Engineer: Which target is this, what is the starting design, and how does it sit?

Analyst: The target is a DNA-binding response regulator from Sphingobacteriales bacterium UPWRP_1, and the binder is an antibody Fv. Residue numbers simply count along each chain shown.

Target sequence: MTRDEITCFIADDHVLLCQSIGQVLEIKSNHLVRFTGYATTESDLIQYLKGNKPSVLLLDISIPGKTGLTLLTEIKAAYPNLKVIMLTMHNNQQYLNYCLSQGAKGYVLKNSGVETLIAAIKKVYYGETFIDPSLTQPKLTIAEQDKKDRLKNSYNLTSQEAEVLILIAQGKTNKEISRMLFRSEHTIKTHRRNLKAKLKVRSTADLVRLVVE

Starting design: VH: DVQLQESGPSLVKPSQTLSLTCSVTGDSISSDSWSWIRKFPGNRLEYMGYVHYSGRTYYNPSLKSRISITRDTSKNQYYLDLNSVTTEDTATYYCANRLLDYWGQGTLVTVSA VL: DIVLTQSPATLSVTPGNSVSLSCRASQSLGGALHWYQQKSHESPRLLIKFVDLLFSGIPSRFSGSGSGTDFTLSINSVETEDFGMYFCQQSKSYPYTFGGGTKLEIK

Binding labels here come from rating the interfaces of predicted structures, so structures and outcomes alike are computed, not measured. In the starting model, the heavy-chain lies over target loops. Its H52, Y53, S54, R56 and Y58 gather around the target's acidic D12, D13 and D60 and the nearby S62 and P64, while R98 hydrogen-bonds to the backbone of S62, I63 and G65. Heavy-chain L99 and D101 meet target Y95. The light-chain covers neighbouring helices: F50 rests against L69 and Y98, L53 and F55 touch Q94, and K92 forms a salt bridge with E74 despite sitting close to the like-charged K66.

Engineer: Take heavy-chain D32S first. What does this CDR-H1 substitution do?

Analyst: It is expected to reduce affinity sharply, so the starting design remains the best design so far. D32 makes only a marginal contact with target H90, and with S32 the model has no trustworthy placement to read. The substitution removes a negative charge, but so slight a contact doesn't explain so large a drop.

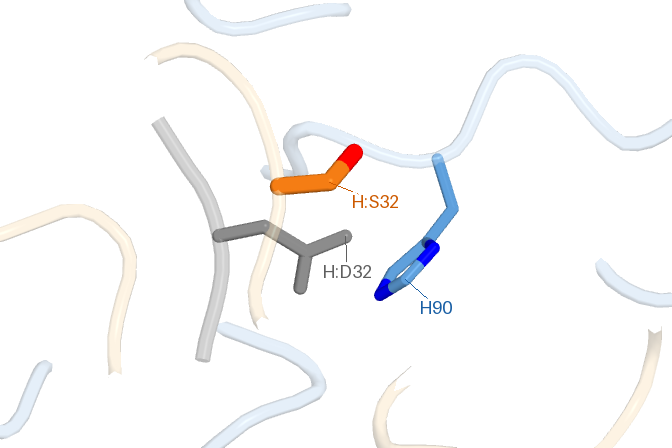
Close-up of heavy-chain D32S near target H90, with the old side chain in gray, the new one in orange and the target in blue. These views use one predicted model apiece and draw its polar contacts as dashes; some don't hold up in repeat predictions, and the text doesn't count them.

Engineer: The next variant changes three light-chain positions: G30K and A32L in CDR-L1, and K92Y in CDR-L3. How does it fare?

Analyst: This combination is predicted to boost binding, and all three substitutions carry forward. G30 has no steady target contact, whereas K30 lies against T73 and its backbone hydrogen-bonds to Y98. A32 only grazes T70; L32 packs against L69, T70 and Y98. At 92, the lysine's salt bridge with E74 gives way to a tyrosine that hydrogen-bonds to E74, rests on T70 and makes a backbone hydrogen bond to T70. A likely reason is the added nonpolar surface, though the three changes can't be credited separately.

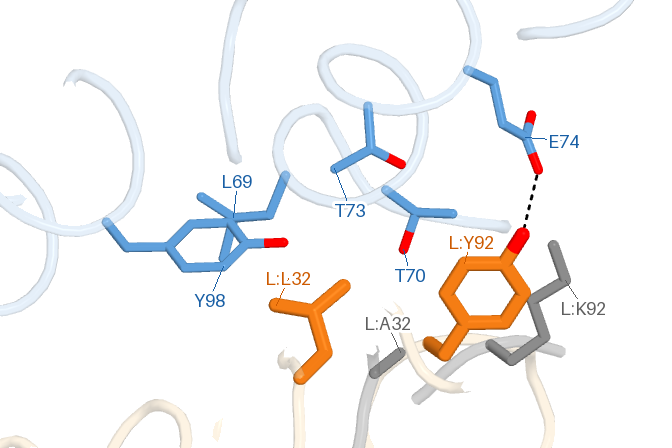
Close-up of light-chain K92Y and A32L with target L69, T70, T73, E74 and Y98.

Engineer: On that design, what about heavy-chain Y53R in CDR-H2?

Analyst: It is predicted to stabilize the complex, and R53 is carried forward. Y53 hydrogen-bonds to D12, D60 and K110 and touches H14 and S62. R53 instead forms salt bridges with D12, D13 and D60. Some contacts elsewhere disappear, including the S54 hydrogen bond to D13, and K110 is now a like charge close by. The probable reason is that a positive side chain suits this acidic cluster, enough to outweigh those costs.

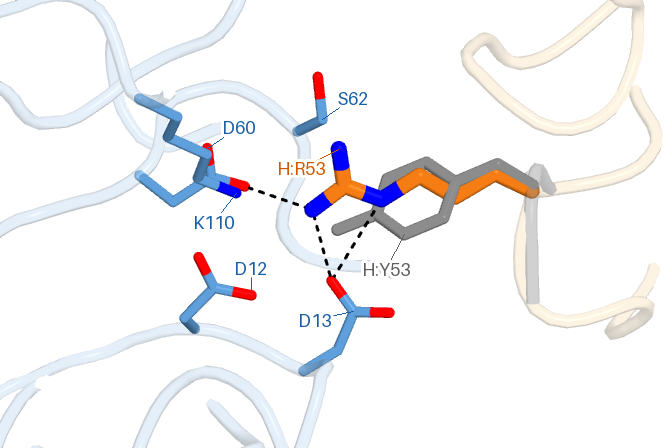
Close-up of heavy-chain Y53R with target D12, D13, D60, S62 and K110, the old binder laid onto the new pose.

Engineer: Now heavy-chain D101W in CDR-H3, together with light-chain D52W and Y92A. What is the result?

Analyst: The variant is expected to hurt badly, and the best design so far stays in place. D101 hydrogen-bonds to and packs against target Y95, Y92 holds T70 and E74, and D52 has no steady contact. The new model is too uncertain to show what replaces these. One plausible factor is that A92 lacks the ring and hydroxyl of tyrosine, but the three substitutions can't be separated.

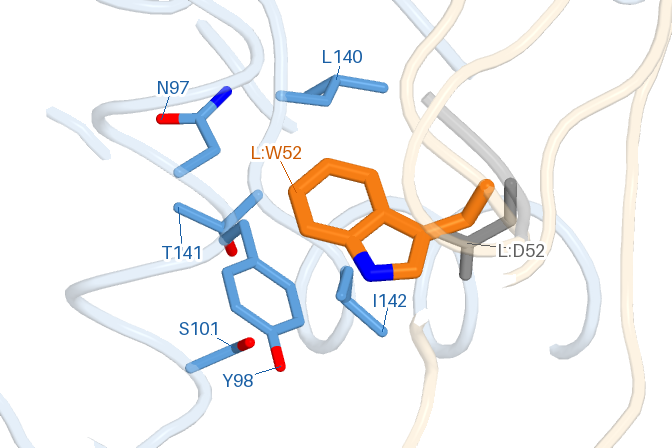
Close-up of light-chain D52W with target N97, Y98, S101, L140, T141 and I142, the variant laid onto the earlier design's pose.

Engineer: Consider heavy-chain H52L and R53W with light-chain F50N. Does that combination work?

Analyst: Binding is predicted to diminish greatly, so none of the three is kept. H52 packs against D13 and P64 and hydrogen-bonds to the S62 backbone; R53 pairs with the acidic cluster; F50 covers L69, Q94, Y95 and Y98. No dependable interface emerges for the replacements. Tryptophan has no positive charge to offer D12, D13 and D60, which may contribute, but the blame can't be divided.

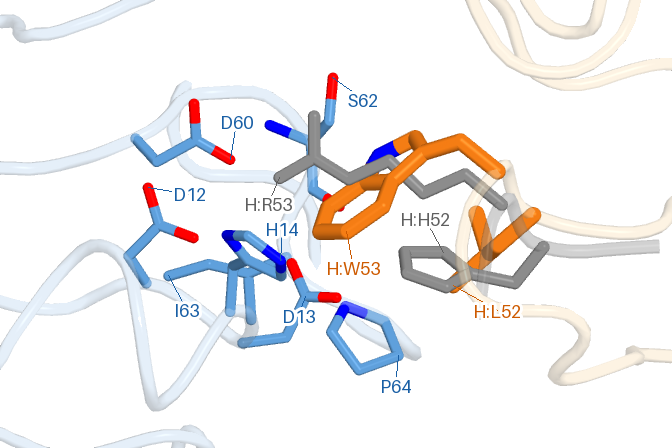
Close-up of heavy-chain R53W and H52L with target D12, D13, H14, D60, S62, I63 and P64, the variant laid onto the earlier design's pose.

Engineer: And heavy-chain D101F with light-chain F55N and Y96M?

Analyst: That variant is predicted to destabilize the complex strongly, leaving the best design so far unchanged. D101 contacts Y95 through a hydrogen bond and packing, F55 packs against Q94, and Y96 lightly grazes G65 and T67. The new positions can't be read with confidence. Phenylalanine's side chain can't hydrogen-bond as aspartate's can, a possible reason, though the other two changes may matter as well.

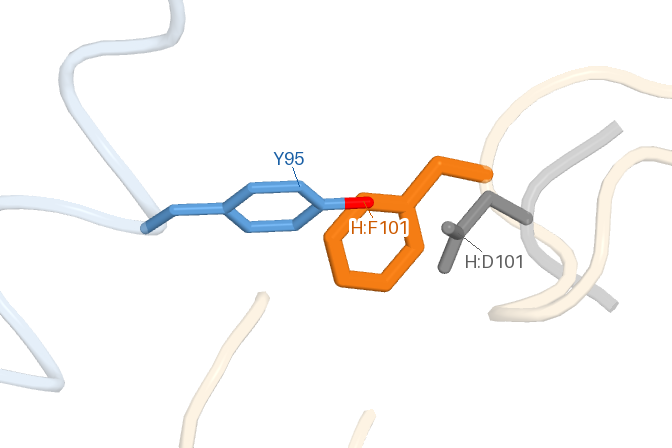
Close-up of heavy-chain D101F with target Y95.

Engineer: What if heavy-chain R53Y and D101F are combined with light-chain L53F?

Analyst: Affinity is expected to be reduced by a wide margin, and the design from before this variant stands. R53Y restores the starting residue and gives up the positive charge facing D12, D13 and D60. D101 is the residue that meets Y95, while light-chain L53 packs against Q94 and N97. The predicted pose is unreliable, so the new contacts are unknown. Lost charge pairing at 53 is one candidate cause, but the result doesn't isolate it.

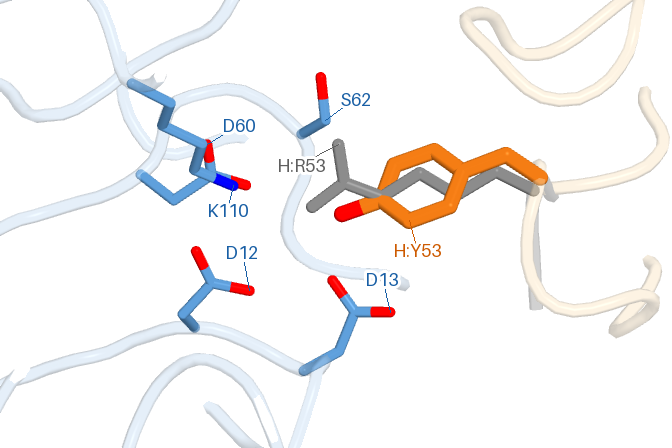
Close-up of heavy-chain R53Y with target D12, D13, D60, S62 and K110, the variant laid onto the earlier design's pose.

Engineer: Next, heavy-chain S54L with light-chain G31T and F50N. How do these come out?

Analyst: Together they are expected to hurt severely, and they are dropped. S54 has only a slight contact with D13, and G31 only a slight one with Y98. F50 has much more to lose, since it packs against L69, Q94, Y95 and Y98. Asparagine is smaller, polar and not aromatic, so it probably suits that surface poorly. The model doesn't settle on a clear interface, and the three effects remain tangled.

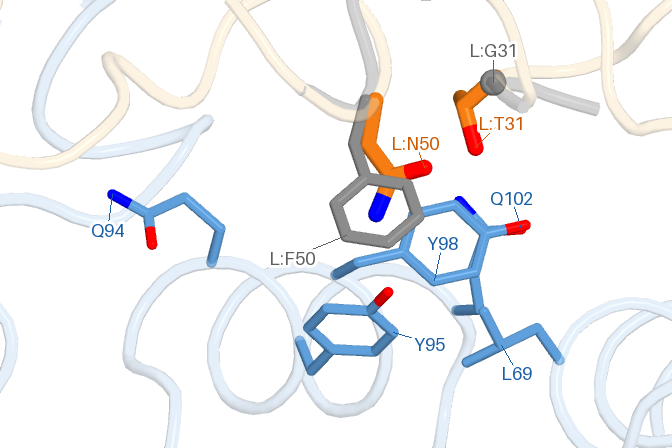
Close-up of light-chain F50N and G31T with target L69, Q94, Y95, Y98 and Q102, the variant laid onto the earlier design's pose.

Engineer: Try heavy-chain Y50D and H52G with light-chain G31W.

Analyst: The complex is predicted to be heavily destabilized, so the best design so far is retained. Y50 lightly touches G65, H52 engages D13, P64 and the S62 backbone, and G31 sits at the edge of Y98. Glycine has no side chain to replace what H52 does, which likely contributes. Beyond that, the uncertain pose gives no contacts to compare, and no single substitution can be blamed.

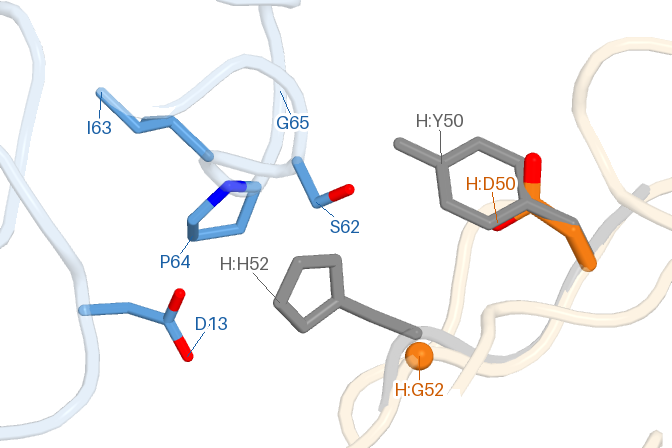
Close-up of heavy-chain H52G and Y50D with target D13, S62, I63, P64 and G65, the variant laid onto the earlier design's pose.

Engineer: Heavy-chain D101E keeps the charge. What happens when it joins light-chain L53I and Y92W?

Analyst: Predicted binding diminishes markedly, and these substitutions aren't carried on. Here the new contacts are visible. E101 still hydrogen-bonds to and packs on Y95. I53 keeps Q94 but loses N97. W92 retains its backbone hydrogen bond to T70 and packs on T70, T73 and E74, without tyrosine's hydrogen bond to E74. The pose also shifts, and L32 no longer packs on T70. These modest losses don't fully explain the size of the drop.

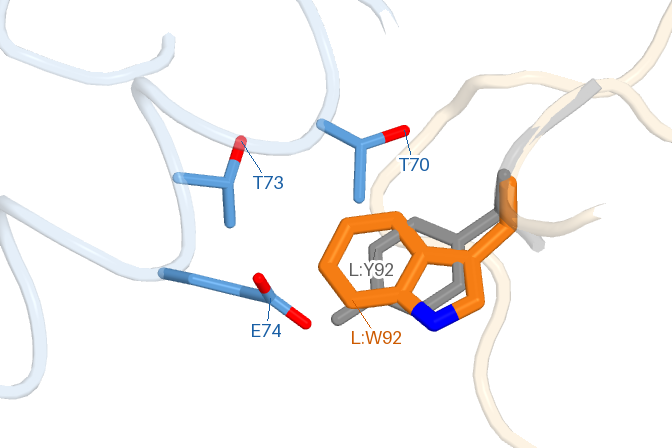
Close-up of light-chain Y92W with target T70, T73 and E74, the old binder laid onto the new pose.

Engineer: What about heavy-chain Y58L and D101L with light-chain G31D?

Analyst: Much lower affinity is expected, so the earlier design holds. Y58 packs against P64 and G65, D101 contacts Y95, and G31 only brushes Y98. Leucine at 101 has neither the charge nor the hydrogen-bonding side chain of aspartate, which may matter at Y95. Still, the three changes arrive together and the new pose is not reliable enough to assign the loss.

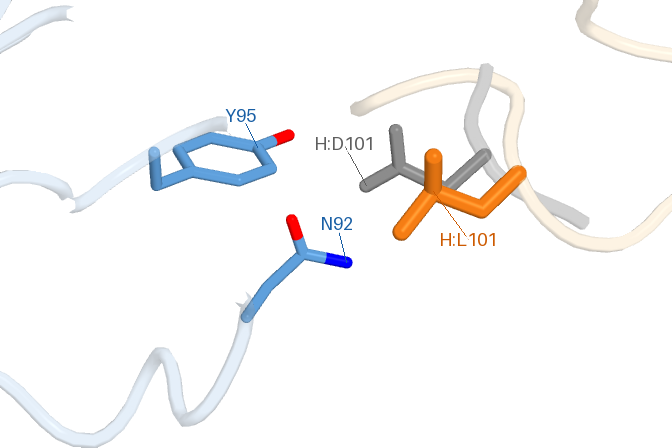
Close-up of heavy-chain D101L with target N92 and Y95, the variant laid onto the earlier design's pose.

Engineer: Light-chain Y92K, on its own, puts the starting lysine back. What does that show?

Analyst: It is expected to reduce affinity, so Y92 stays. K92 keeps the backbone hydrogen bond to T70, but the side chain's packing on T70 and hydrogen bond to E74 are gone. The salt bridge to E74 seen in the starting model does not return. With nothing else changed, this is direct evidence that tyrosine is predicted to suit this position better than lysine, probably because its ring can pack while its hydroxyl can hydrogen-bond.

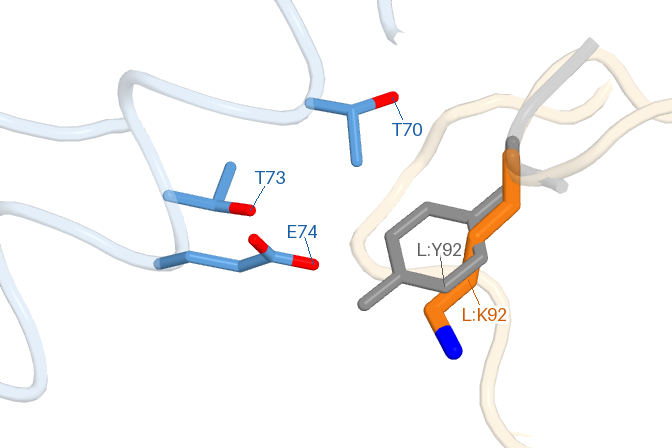
Close-up of light-chain Y92K with target T70, T73 and E74.

Engineer: Three light-chain CDR-L2 substitutions come next: D52S, L53F and F55M.

Analyst: As a set, they are predicted to boost binding, and all three are carried forward. Position 52 has no steady target contact before or after. F53 keeps L53's packing on Q94 and N97 and adds Y98, while M55 still packs on Q94, as F55 does. The larger aromatic side chain at 53 is a reasonable explanation, but the separate contributions are unknown.

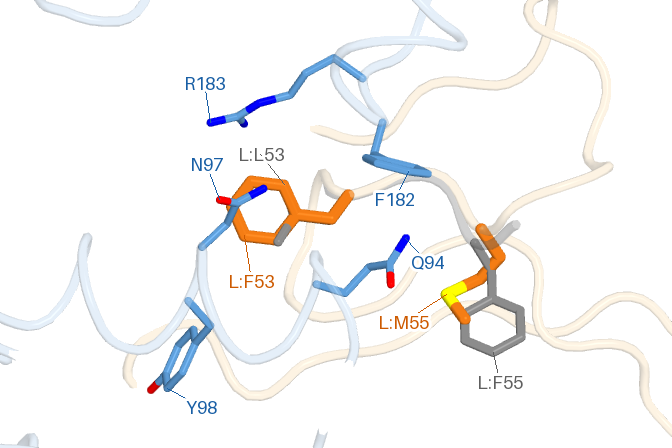
Close-up of light-chain L53F and F55M with target Q94, N97, Y98, F182 and R183, the old binder laid onto the new pose.

Engineer: On this updated design, what does heavy-chain H52Y do alone?

Analyst: It is expected to hurt, so H52 remains. Oddly, Y52 keeps the packing on D13, I63 and P64 and the hydrogen bond to the S62 backbone, then adds a hydrogen bond to D13 and packing on S62. The listed contacts don't explain the decline; they show only that more contacts need not mean stronger predicted binding.

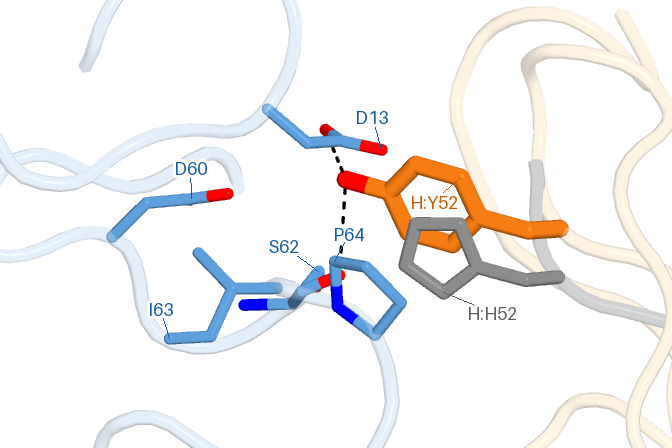
Close-up of heavy-chain H52Y with target D13, D60, S62, I63 and P64.

Engineer: And heavy-chain S54I and D101R with light-chain F50Y?

Analyst: The combination is predicted to destabilize the complex severely, and it is set aside. S54 barely reaches D13, D101 holds Y95, and F50 packs against L69, Q94, Y95 and Y98. Arginine reverses the charge at 101, a plausible problem, while tyrosine adds a polar hydroxyl at 50. The pose is too doubtful to tell which change matters.

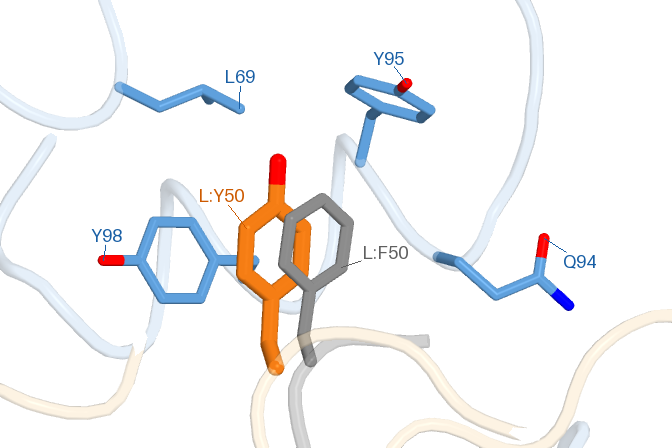
Close-up of light-chain F50Y with target L69, Q94, Y95 and Y98, the variant laid onto the earlier design's pose.

Engineer: Which design is best overall?

Analyst: It is the one carrying heavy-chain Y53R and light-chain G30K, A32L, D52S, L53F, F55M and K92Y. It is predicted to bind far better than the starting design.

Final design: VH: DVQLQESGPSLVKPSQTLSLTCSVTGDSISSDSWSWIRKFPGNRLEYMGYVHRSGRTYYNPSLKSRISITRDTSKNQYYLDLNSVTTEDTATYYCANRLLDYWGQGTLVTVSA VL: DIVLTQSPATLSVTPGNSVSLSCRASQSLKGLLHWYQQKSHESPRLLIKFVSFLMSGIPSRFSGSGSGTDFTLSINSVETEDFGMYFCQQSYSYPYTFGGGTKLEIK

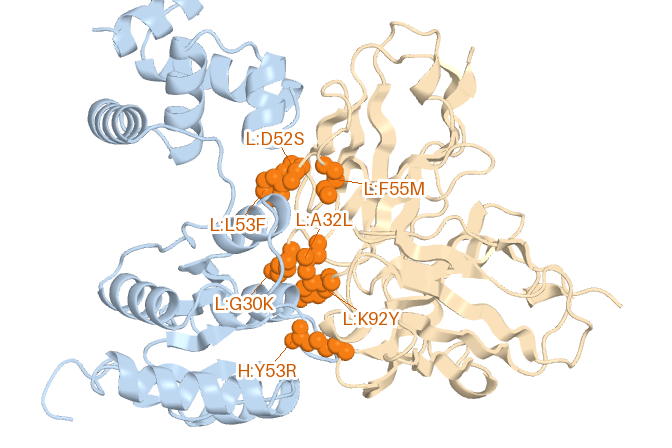
The whole final complex, with the target in pale blue, the binder in pale orange and the side chains that differ from the start as orange spheres.

Engineer: What does this target want from a binder?

Analyst: The predictions favor a positive side chain at heavy-chain 53, facing the target's D12, D13 and D60; arginine's advantage over tyrosine there is isolated. Nearby, H52 is best kept: tyrosine alone is predicted to be weaker, and leucine and glycine appear only in variants that fare badly. R98 also supports this side by hydrogen-bonding to the backbone of I63 and G65, though no substitution tests it.

On the helices, the light-chain needs mainly nonpolar and aromatic side chains. L32 packs on L69, T70 and Y98, F50 covers L69, Q94, Y95 and Y98, and F53 reaches Q94, N97 and Y98. Y92 combines packing on T70 with a hydrogen bond to E74, and it is predicted to beat lysine when tested alone. The gains at 32 and 53 come within groups, so their individual value is uncertain.

Keep heavy-chain D32, whose replacement by serine alone is predicted to be very costly for reasons the contacts don't reveal. Be cautious with heavy-chain D101 and light-chain F50: every variant changing either is predicted to be much weaker, but always alongside other substitutions. Even glutamate, which preserves D101's contacts with Y95, appears in such a variant. Avoid giving up the positive charge at heavy-chain 53, and don't judge a substitution by its contact list alone.